Editing a nanobody against a Mycobacteriaceae helix-turn-helix protein

The target is a helix-turn-helix domain-containing protein from Mycobacteriaceae.

Target sequence: MVTYERVWDALTTTPAEADELHARSQLLHALTSLVHTRGWSVEEAARHLHLTAVRTELLIAGDINAFSLDELRALDDLTRTPGG

Starting nanobody, numbered sequentially along the chain: QVQLVESGGGSVQAGGSLRLSCAASGNVYIIFIMGWFRQGPGKEREGVASILISTGRTYYTDSVKGRFTISQDNAKNTIYLQMNSLKPEDTAMYFCAGLGVSLNPSSGNPNEVYWGRGTQVTVSS

Here is the predicted structure of the unmutated complex.
């Protein structure tokens, strides 16, 4: 069975564009999963992620179009560092 | 949860035009690509066109380039497929699809594909 990423790979304009979209999706999914499993409120997530409340709400809602790959990488790096 | 509803299908003579619409509802913010696939009688489903929601960048399969145009109206969470110069071989069930981020923390897959139920396009000679 072809994965659904492979279905959309045939419909993207370049391999690099497909790679970026996959990376953004993977990072956002991991971040939203972390917030959910930690049971963080919007205020708690904002503190841990160093974001405004508005930006945190966009992240939790899964608004992938509001975050660049670089921003998602920075947030991911922050969550991988013990003590913040 | 995202729901996709297609409309605009129908019957037309070769050389004619049709415009398909796909309205998305629910948690539409998770969607980063939308597009159209089609499946003709006895054939496998194939990609037709797609659009990246954030940039508006489009892609088309070779057989429709120059004849079909995908577009979006983000205020209405809707994409369109303008189909011109239709040929009998374009006859198919046309499906709207969306690729979104999974918000299910138990999912090992970071993405989910959402499908509409399809709208029939029939092109007669």
């Amino acid at each position: 069975m072809v994965t659904y990423e492979r279905v959309w790979d045939a419909l993207t304009t370049t391999p690099a564009e497909a790679d970026e979209l996959h990376a953004r999706s993977q990072l956002l999914h991991a971040l939203t999963s972390l917030v959910h499993t930690r049971g963080w409120s919007v205020e708690e997530a904002a503190r841990h992620l160093h974001l405004t409340a508005v930006r945190t709400e966009l992240l939790i809602a899964g608004d992938i179009n509001a975050f660049s790959l670089d921003e998602l990488r920075a947030l991911d790096d922050l969550t991988r560092t013990p003590g913040g | 949860q995202v729901q996709l509803v297609e409309s605009g299908g129908g019957s037309v003579q070769a050389g004619g035009s049709l415009r398909l619409s796909c309205a998305a509802s629910g948690n539409v913010y998770i969607i980063f690509i939308m597009g159209w696939f089609r499946q003709g009688p006895g054939k496998e489903r194939e990609g037709v066109a797609s659009i990246l929601i954030s940039t508006g960048r489009t892609y088309y399969t070779d057989s429709v380039k120059g004849r079909f145009t995908i577009s979006q109206d983000n205020a209405k969470n809707t994409i369109y497929l303008q189909m011109n110069s239709l040929k009998p071989e374009d006859t198919a069930m046309y499906f709207c699809a969306g690729l979104g981020v999974s918000l299910n923390p138990s999912s090992g897959n970071p993405n989910e594909v959402y499908w509409g139920r399809g709208t029939q396009v029939t092109v007669s000679s």

All structures and binding outcomes here are computed predictions, not measurements.

1. What does L99I do in the binder's CDR3, where Leu99 rests against the target's Tyr4 and Trp8? Predicted affinity rises, and this mutant becomes the template, the design on which further edits are made. Ile99 keeps Trp8 and trades Tyr4 for the target's Val7 and Leu11. Branching closer to the backbone probably suits this nonpolar helix face, though neighboring contacts shift too.

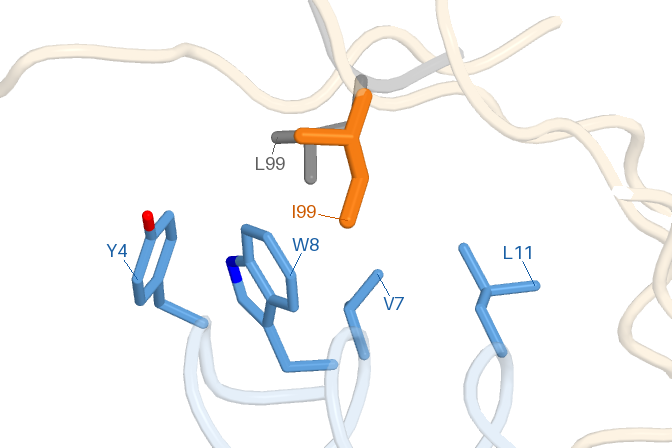
L99I beside target Tyr4, Val7, Trp8 and Leu11, with the old side chain gray, the new one orange and target residues blue. Throughout, dashed lines are the polar contacts of just the one model drawn; the text counts only contacts that most of the models share.

2. Phe32 in CDR1 touches the target's Trp8, Leu21, Ser25 and Ile64, so what follows from F32G? Predicted affinity is lower, and the template stands. Gly32 only grazes target Ile64 and Asn65. Removing the ring likely leaves a largely hydrophobic patch uncovered.

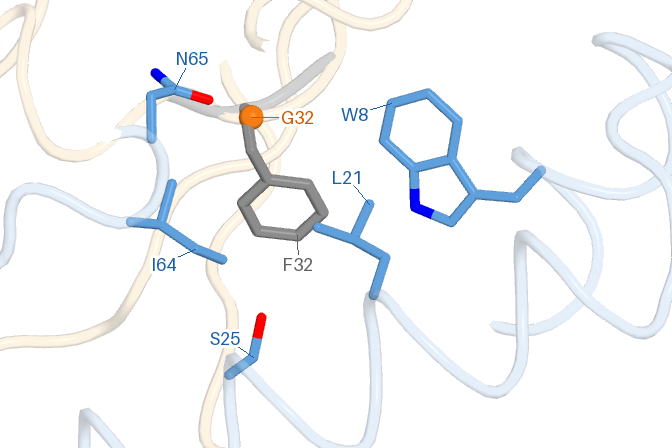
F32G among target Trp8, Leu21, Ser25, Ile64 and Asn65.

3. How does L52F fare in CDR2, where Leu52 meets the target's Leu21? The edit is predicted to be very damaging and is dropped. Phe52 still touches Leu21 and also reaches target Glu17, while the salt bridge from binder Glu44 to target Arg6 disappears. A rigid, nonpolar ring may be an awkward neighbor for the acidic Glu17.

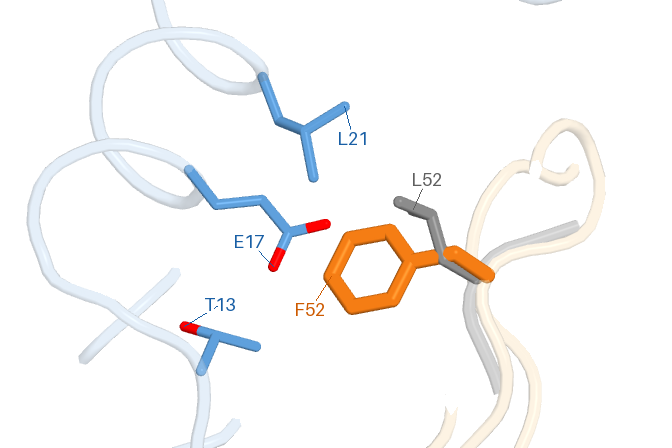
L52F near target Thr13, Glu17 and Leu21.

4. What happens when I99F puts a ring where the binder's Ile99 contacts target Val7, Trp8 and Leu11? Predicted affinity falls, so isoleucine stays. Phe99 touches the target's Tyr4, Val7 and Trp8 but misses Leu11, as the original leucine did. This suggests that reaching Leu11 matters more than adding bulk.

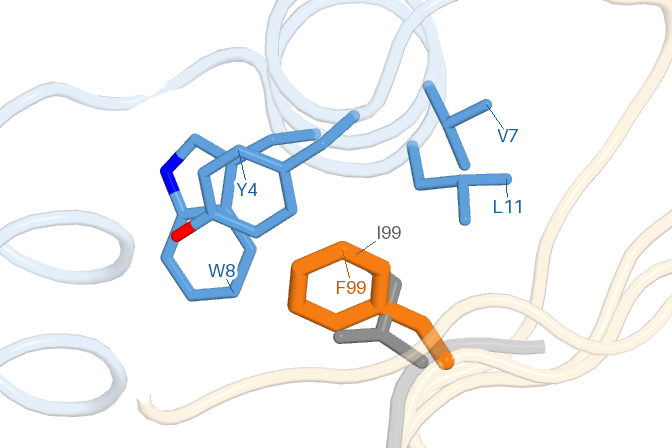
I99F with target Tyr4, Val7, Trp8 and Leu11.

5. Pro110 in CDR3 lies along the target's His22, Gln26 and His29; what is the effect of P110L? Predicted affinity is far lower, and proline is retained. Leu110 keeps Gln26 and His29 but loses His22, and binder Ser107 loses its backbone hydrogen bond to His29. Proline's rigidity may hold the loop in a shape that fits this helix.

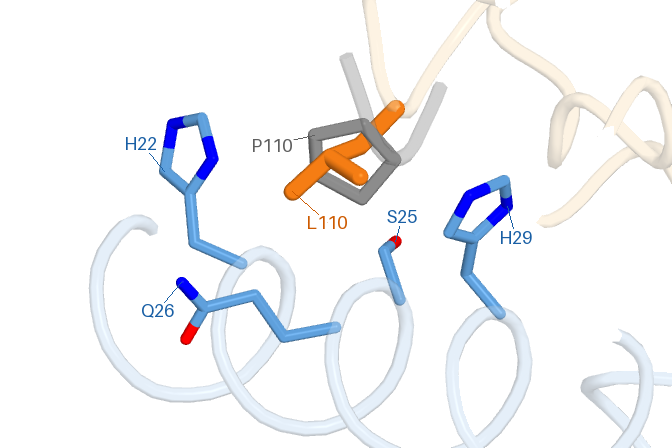
P110L beside target His22, Ser25, Gln26 and His29.

6. What if I99G removes the binder side chain that meets target Val7, Trp8 and Leu11? This edit is predicted to be damaging, leaving the template unchanged. Gly99 has only a faint contact with Trp8. Together with the leucine and phenylalanine results, this points to a site that needs nonpolar bulk of a particular shape.

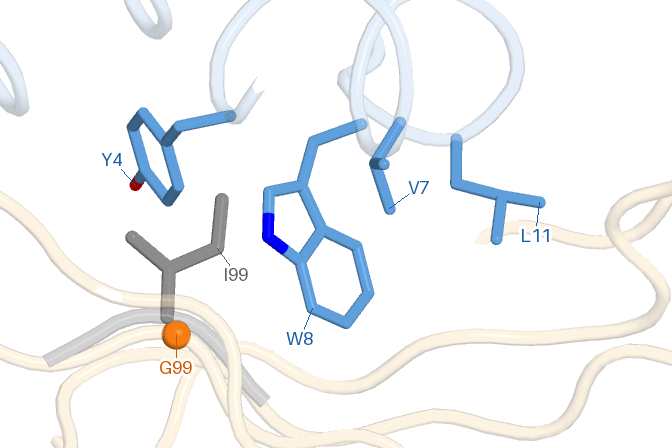
I99G with target Tyr4, Val7, Trp8 and Leu11.

7. Ser50 in CDR2 touches the target's Leu11 and hydrogen-bonds to its backbone, so what does S50F bring? Predicted affinity falls steeply, and serine stays. Phe50 contacts target Val7 instead, and the binder's Phe37 loses touch with target Ala10 and Leu11. The ring cannot replace the hydroxyl's hydrogen bond and probably crowds its neighbors.

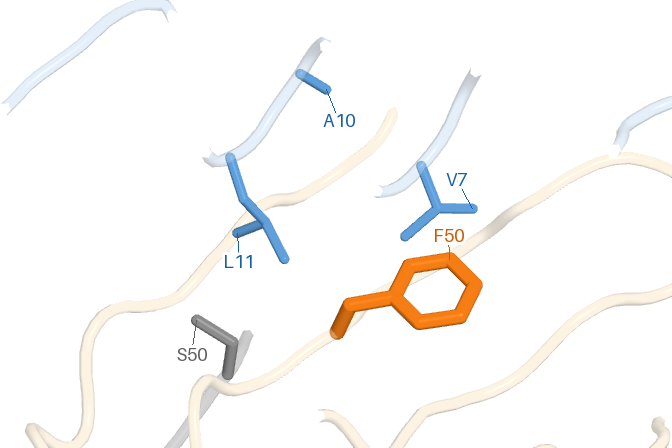
S50F near target Val7, Ala10 and Leu11.

8. How does the design respond to I33N in CDR1, where Ile33 leans on the target's Leu11? The mutant's predicted affinity is much lower, so it is set aside. Asn33 touches target Trp8 in place of Leu11. The likely cost is burying a polar amide among hydrophobic groups with no hydrogen bond to the target in return.

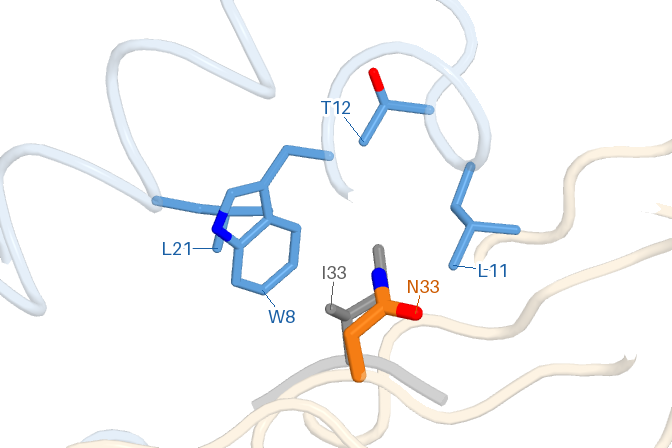
I33N among target Trp8, Leu11, Thr12 and Leu21.

9. Tyr29 in CDR1 sits against Asp63 in a target loop; what comes of Y29L? The edit is predicted to be tolerated, with about the same affinity, and is not carried forward. Leu29 touches Asp63 too, which suggests that the aromatic ring and its hydroxyl contribute nothing special.

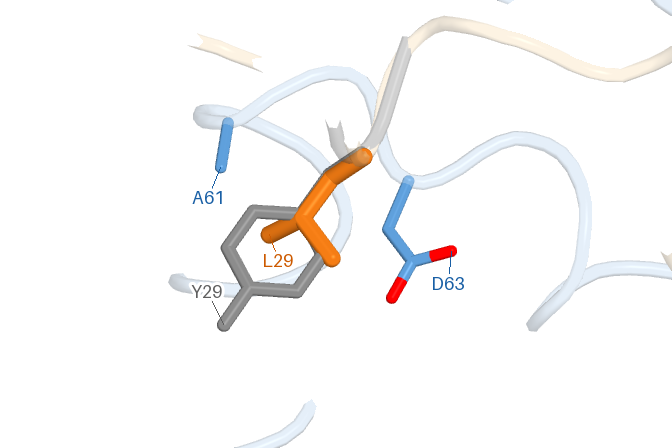
Y29L beside target Ala61 and Asp63.

10. What does Y29Q do to that same contact between binder Tyr29 and target Asp63? Predicted affinity is higher, and the edit joins L99I in the template. Gln29 touches the target's Ala61 and Asp63, hydrogen-bonds to the backbone of Ala61, and forms a bond between its own backbone and that of target Ile64. Since leucine changed little, the amide's bond to Ala61 is a plausible source of the gain.

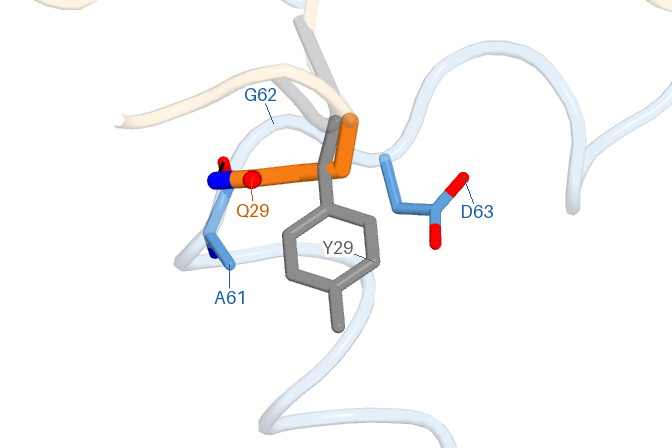
Y29Q beside target Ala61, Gly62 and Asp63.

11. What results when L52R places a charge where the binder's Leu52 touches target Leu21? The edit is predicted to be advantageous and enters the template. Arg52 keeps the Leu21 contact and forms salt bridges with target Glu17 and Glu20, which apparently outweigh the nearby positive charge of target Arg24. Unlike phenylalanine, arginine offers both a flexible hydrocarbon stem for the leucine and a charged tip for the acids.

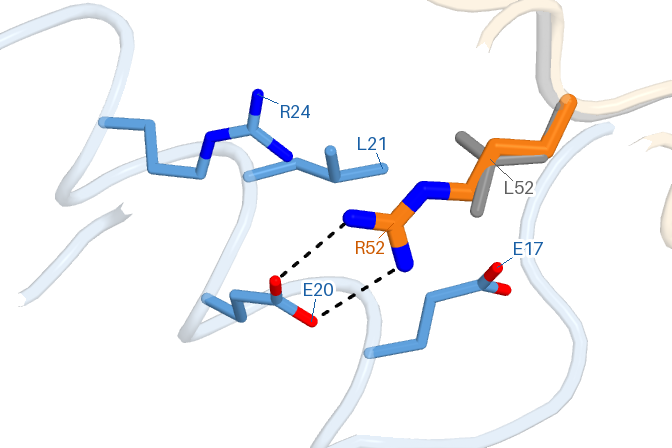
L52R with target Glu17, Glu20, Leu21 and Arg24.

12. Asn109 in CDR3 contacts the target's Tyr4, so how does N109F turn out? Predicted affinity is essentially unchanged, and the template keeps asparagine. Phe109 leaves Tyr4 and merely brushes target His29. This position seems to carry little of the interface.

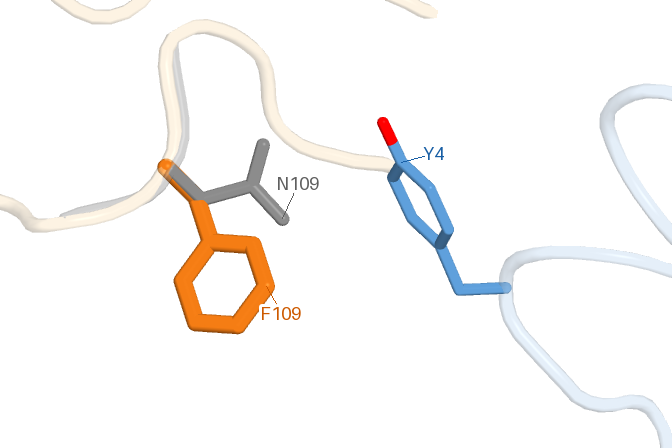
N109F near target Tyr4.

13. What is the effect of R57Q in CDR2, where Arg57 touches target Thr13, hydrogen-bonds to the backbone of target Leu11 and pairs with target Glu17? Predicted affinity falls, so arginine remains. Gln57 makes only glancing contact with Thr13 and Glu17, losing both the hydrogen bond and the salt bridge. The site probably needs arginine's length and charge, even with binder Arg52 also engaging Glu17.

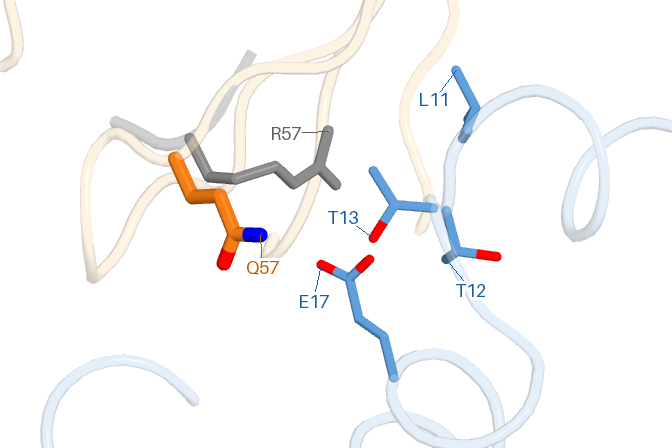
R57Q beside target Leu11, Thr12, Thr13 and Glu17.

14. The binder's Gln29 touches target Ala61 and Asp63 and bonds to the Ala61 backbone; what happens with Q29N? Predicted affinity is lower, and glutamine is kept. Asn29 touches Asp63 and makes a backbone-to-backbone bond with target Ile64, but loses Ala61. Being one carbon shorter, it likely cannot reach, and a new bond from binder Asn27 to Ala61 does not appear to compensate.

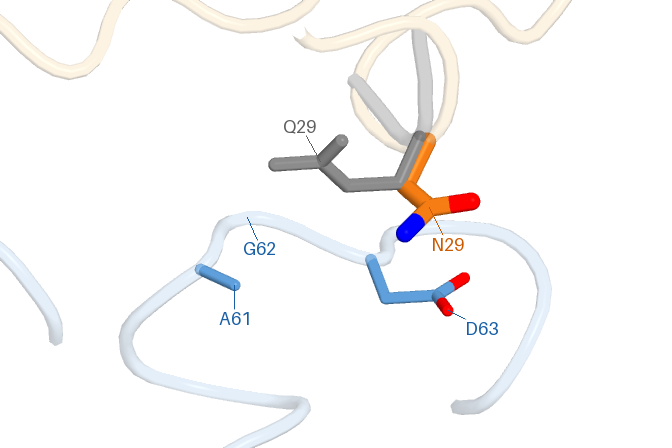
Q29N with target Ala61, Gly62 and Asp63.

15. What does S102Y change in CDR3, where the backbone of Ser102 hydrogen-bonds to the target's His29? The edit is predicted to be damaging and is left out. Tyr102 keeps that bond, while binder Val101 gains target Ile64 and binder Leu103 loses target Ala61. These small shifts do not clearly explain the result.

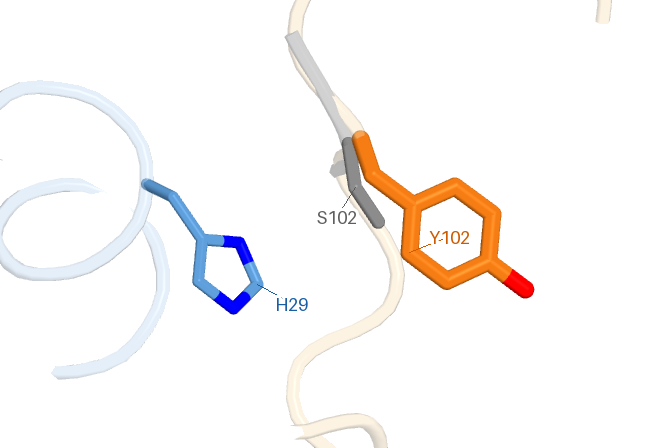
S102Y beside target His29.

16. How does F32W fare where the binder's Phe32 meets target Trp8, Leu21, Ser25 and Ile64? Predicted affinity falls sharply, and phenylalanine stays. Trp32 holds only Leu21 and Ile64, and binder Asn111 loses its hydrogen bond and contact with target Trp8. With glycine also disfavored, the space seems to need filling but to fit the larger ring poorly.

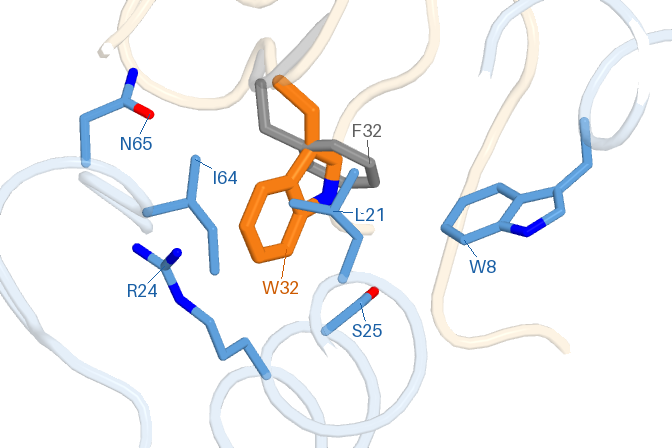
F32W among target Trp8, Leu21, Arg24, Ser25, Ile64 and Asn65.

The best design overall is Y29Q/L52R/L99I, with a confidently modelled interface and far higher predicted affinity than the starting nanobody.

Final sequence: QVQLVESGGGSVQAGGSLRLSCAASGNVQIIFIMGWFRQGPGKEREGVASIRISTGRTYYTDSVKGRFTISQDNAKNTIYLQMNSLKPEDTAMYFCAGIGVSLNPSSGNPNEVYWGRGTQVTVSS

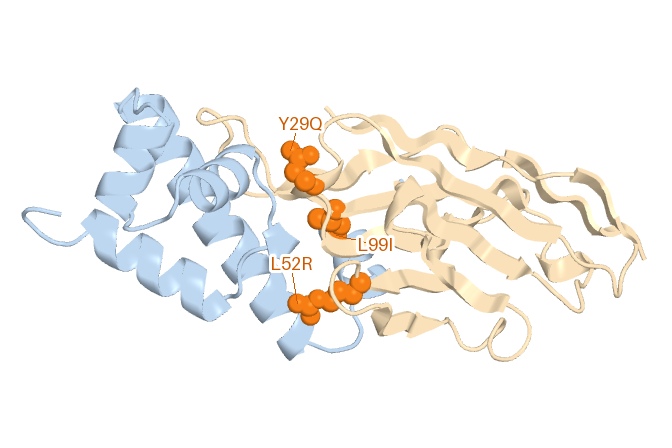
The whole final complex, with the target pale blue, the binder pale orange and the Y29Q/L52R/L99I side chains as orange spheres.

Against this target, the predictions favor closely fitted nonpolar side chains at the center: binder Ile99 and Ile33 on the helix bearing target Val7, Trp8 and Leu11, and binder Phe32 among target Trp8, Leu21 and Ile64. Around them they favor polar groups that reach specific partners. The binder's Arg52 and Arg57 serve the acidic patch formed by target Glu17 and Glu20, while its Ser50 and Gln29 bond to the target backbone at Leu11 and Ala61, respectively. Near target His29, they favor keeping Pro110 and Ser102 in CDR3.

In the binder, the predictions argue against glycine at 32 or 99, tryptophan at 32, phenylalanine at 50, 52 or 99, tyrosine at 102 and leucine at 110. They also disfavor asparagine at the hydrophobic position 33, and shorter side chains that give up the polar bonds of Gln29 or Arg57.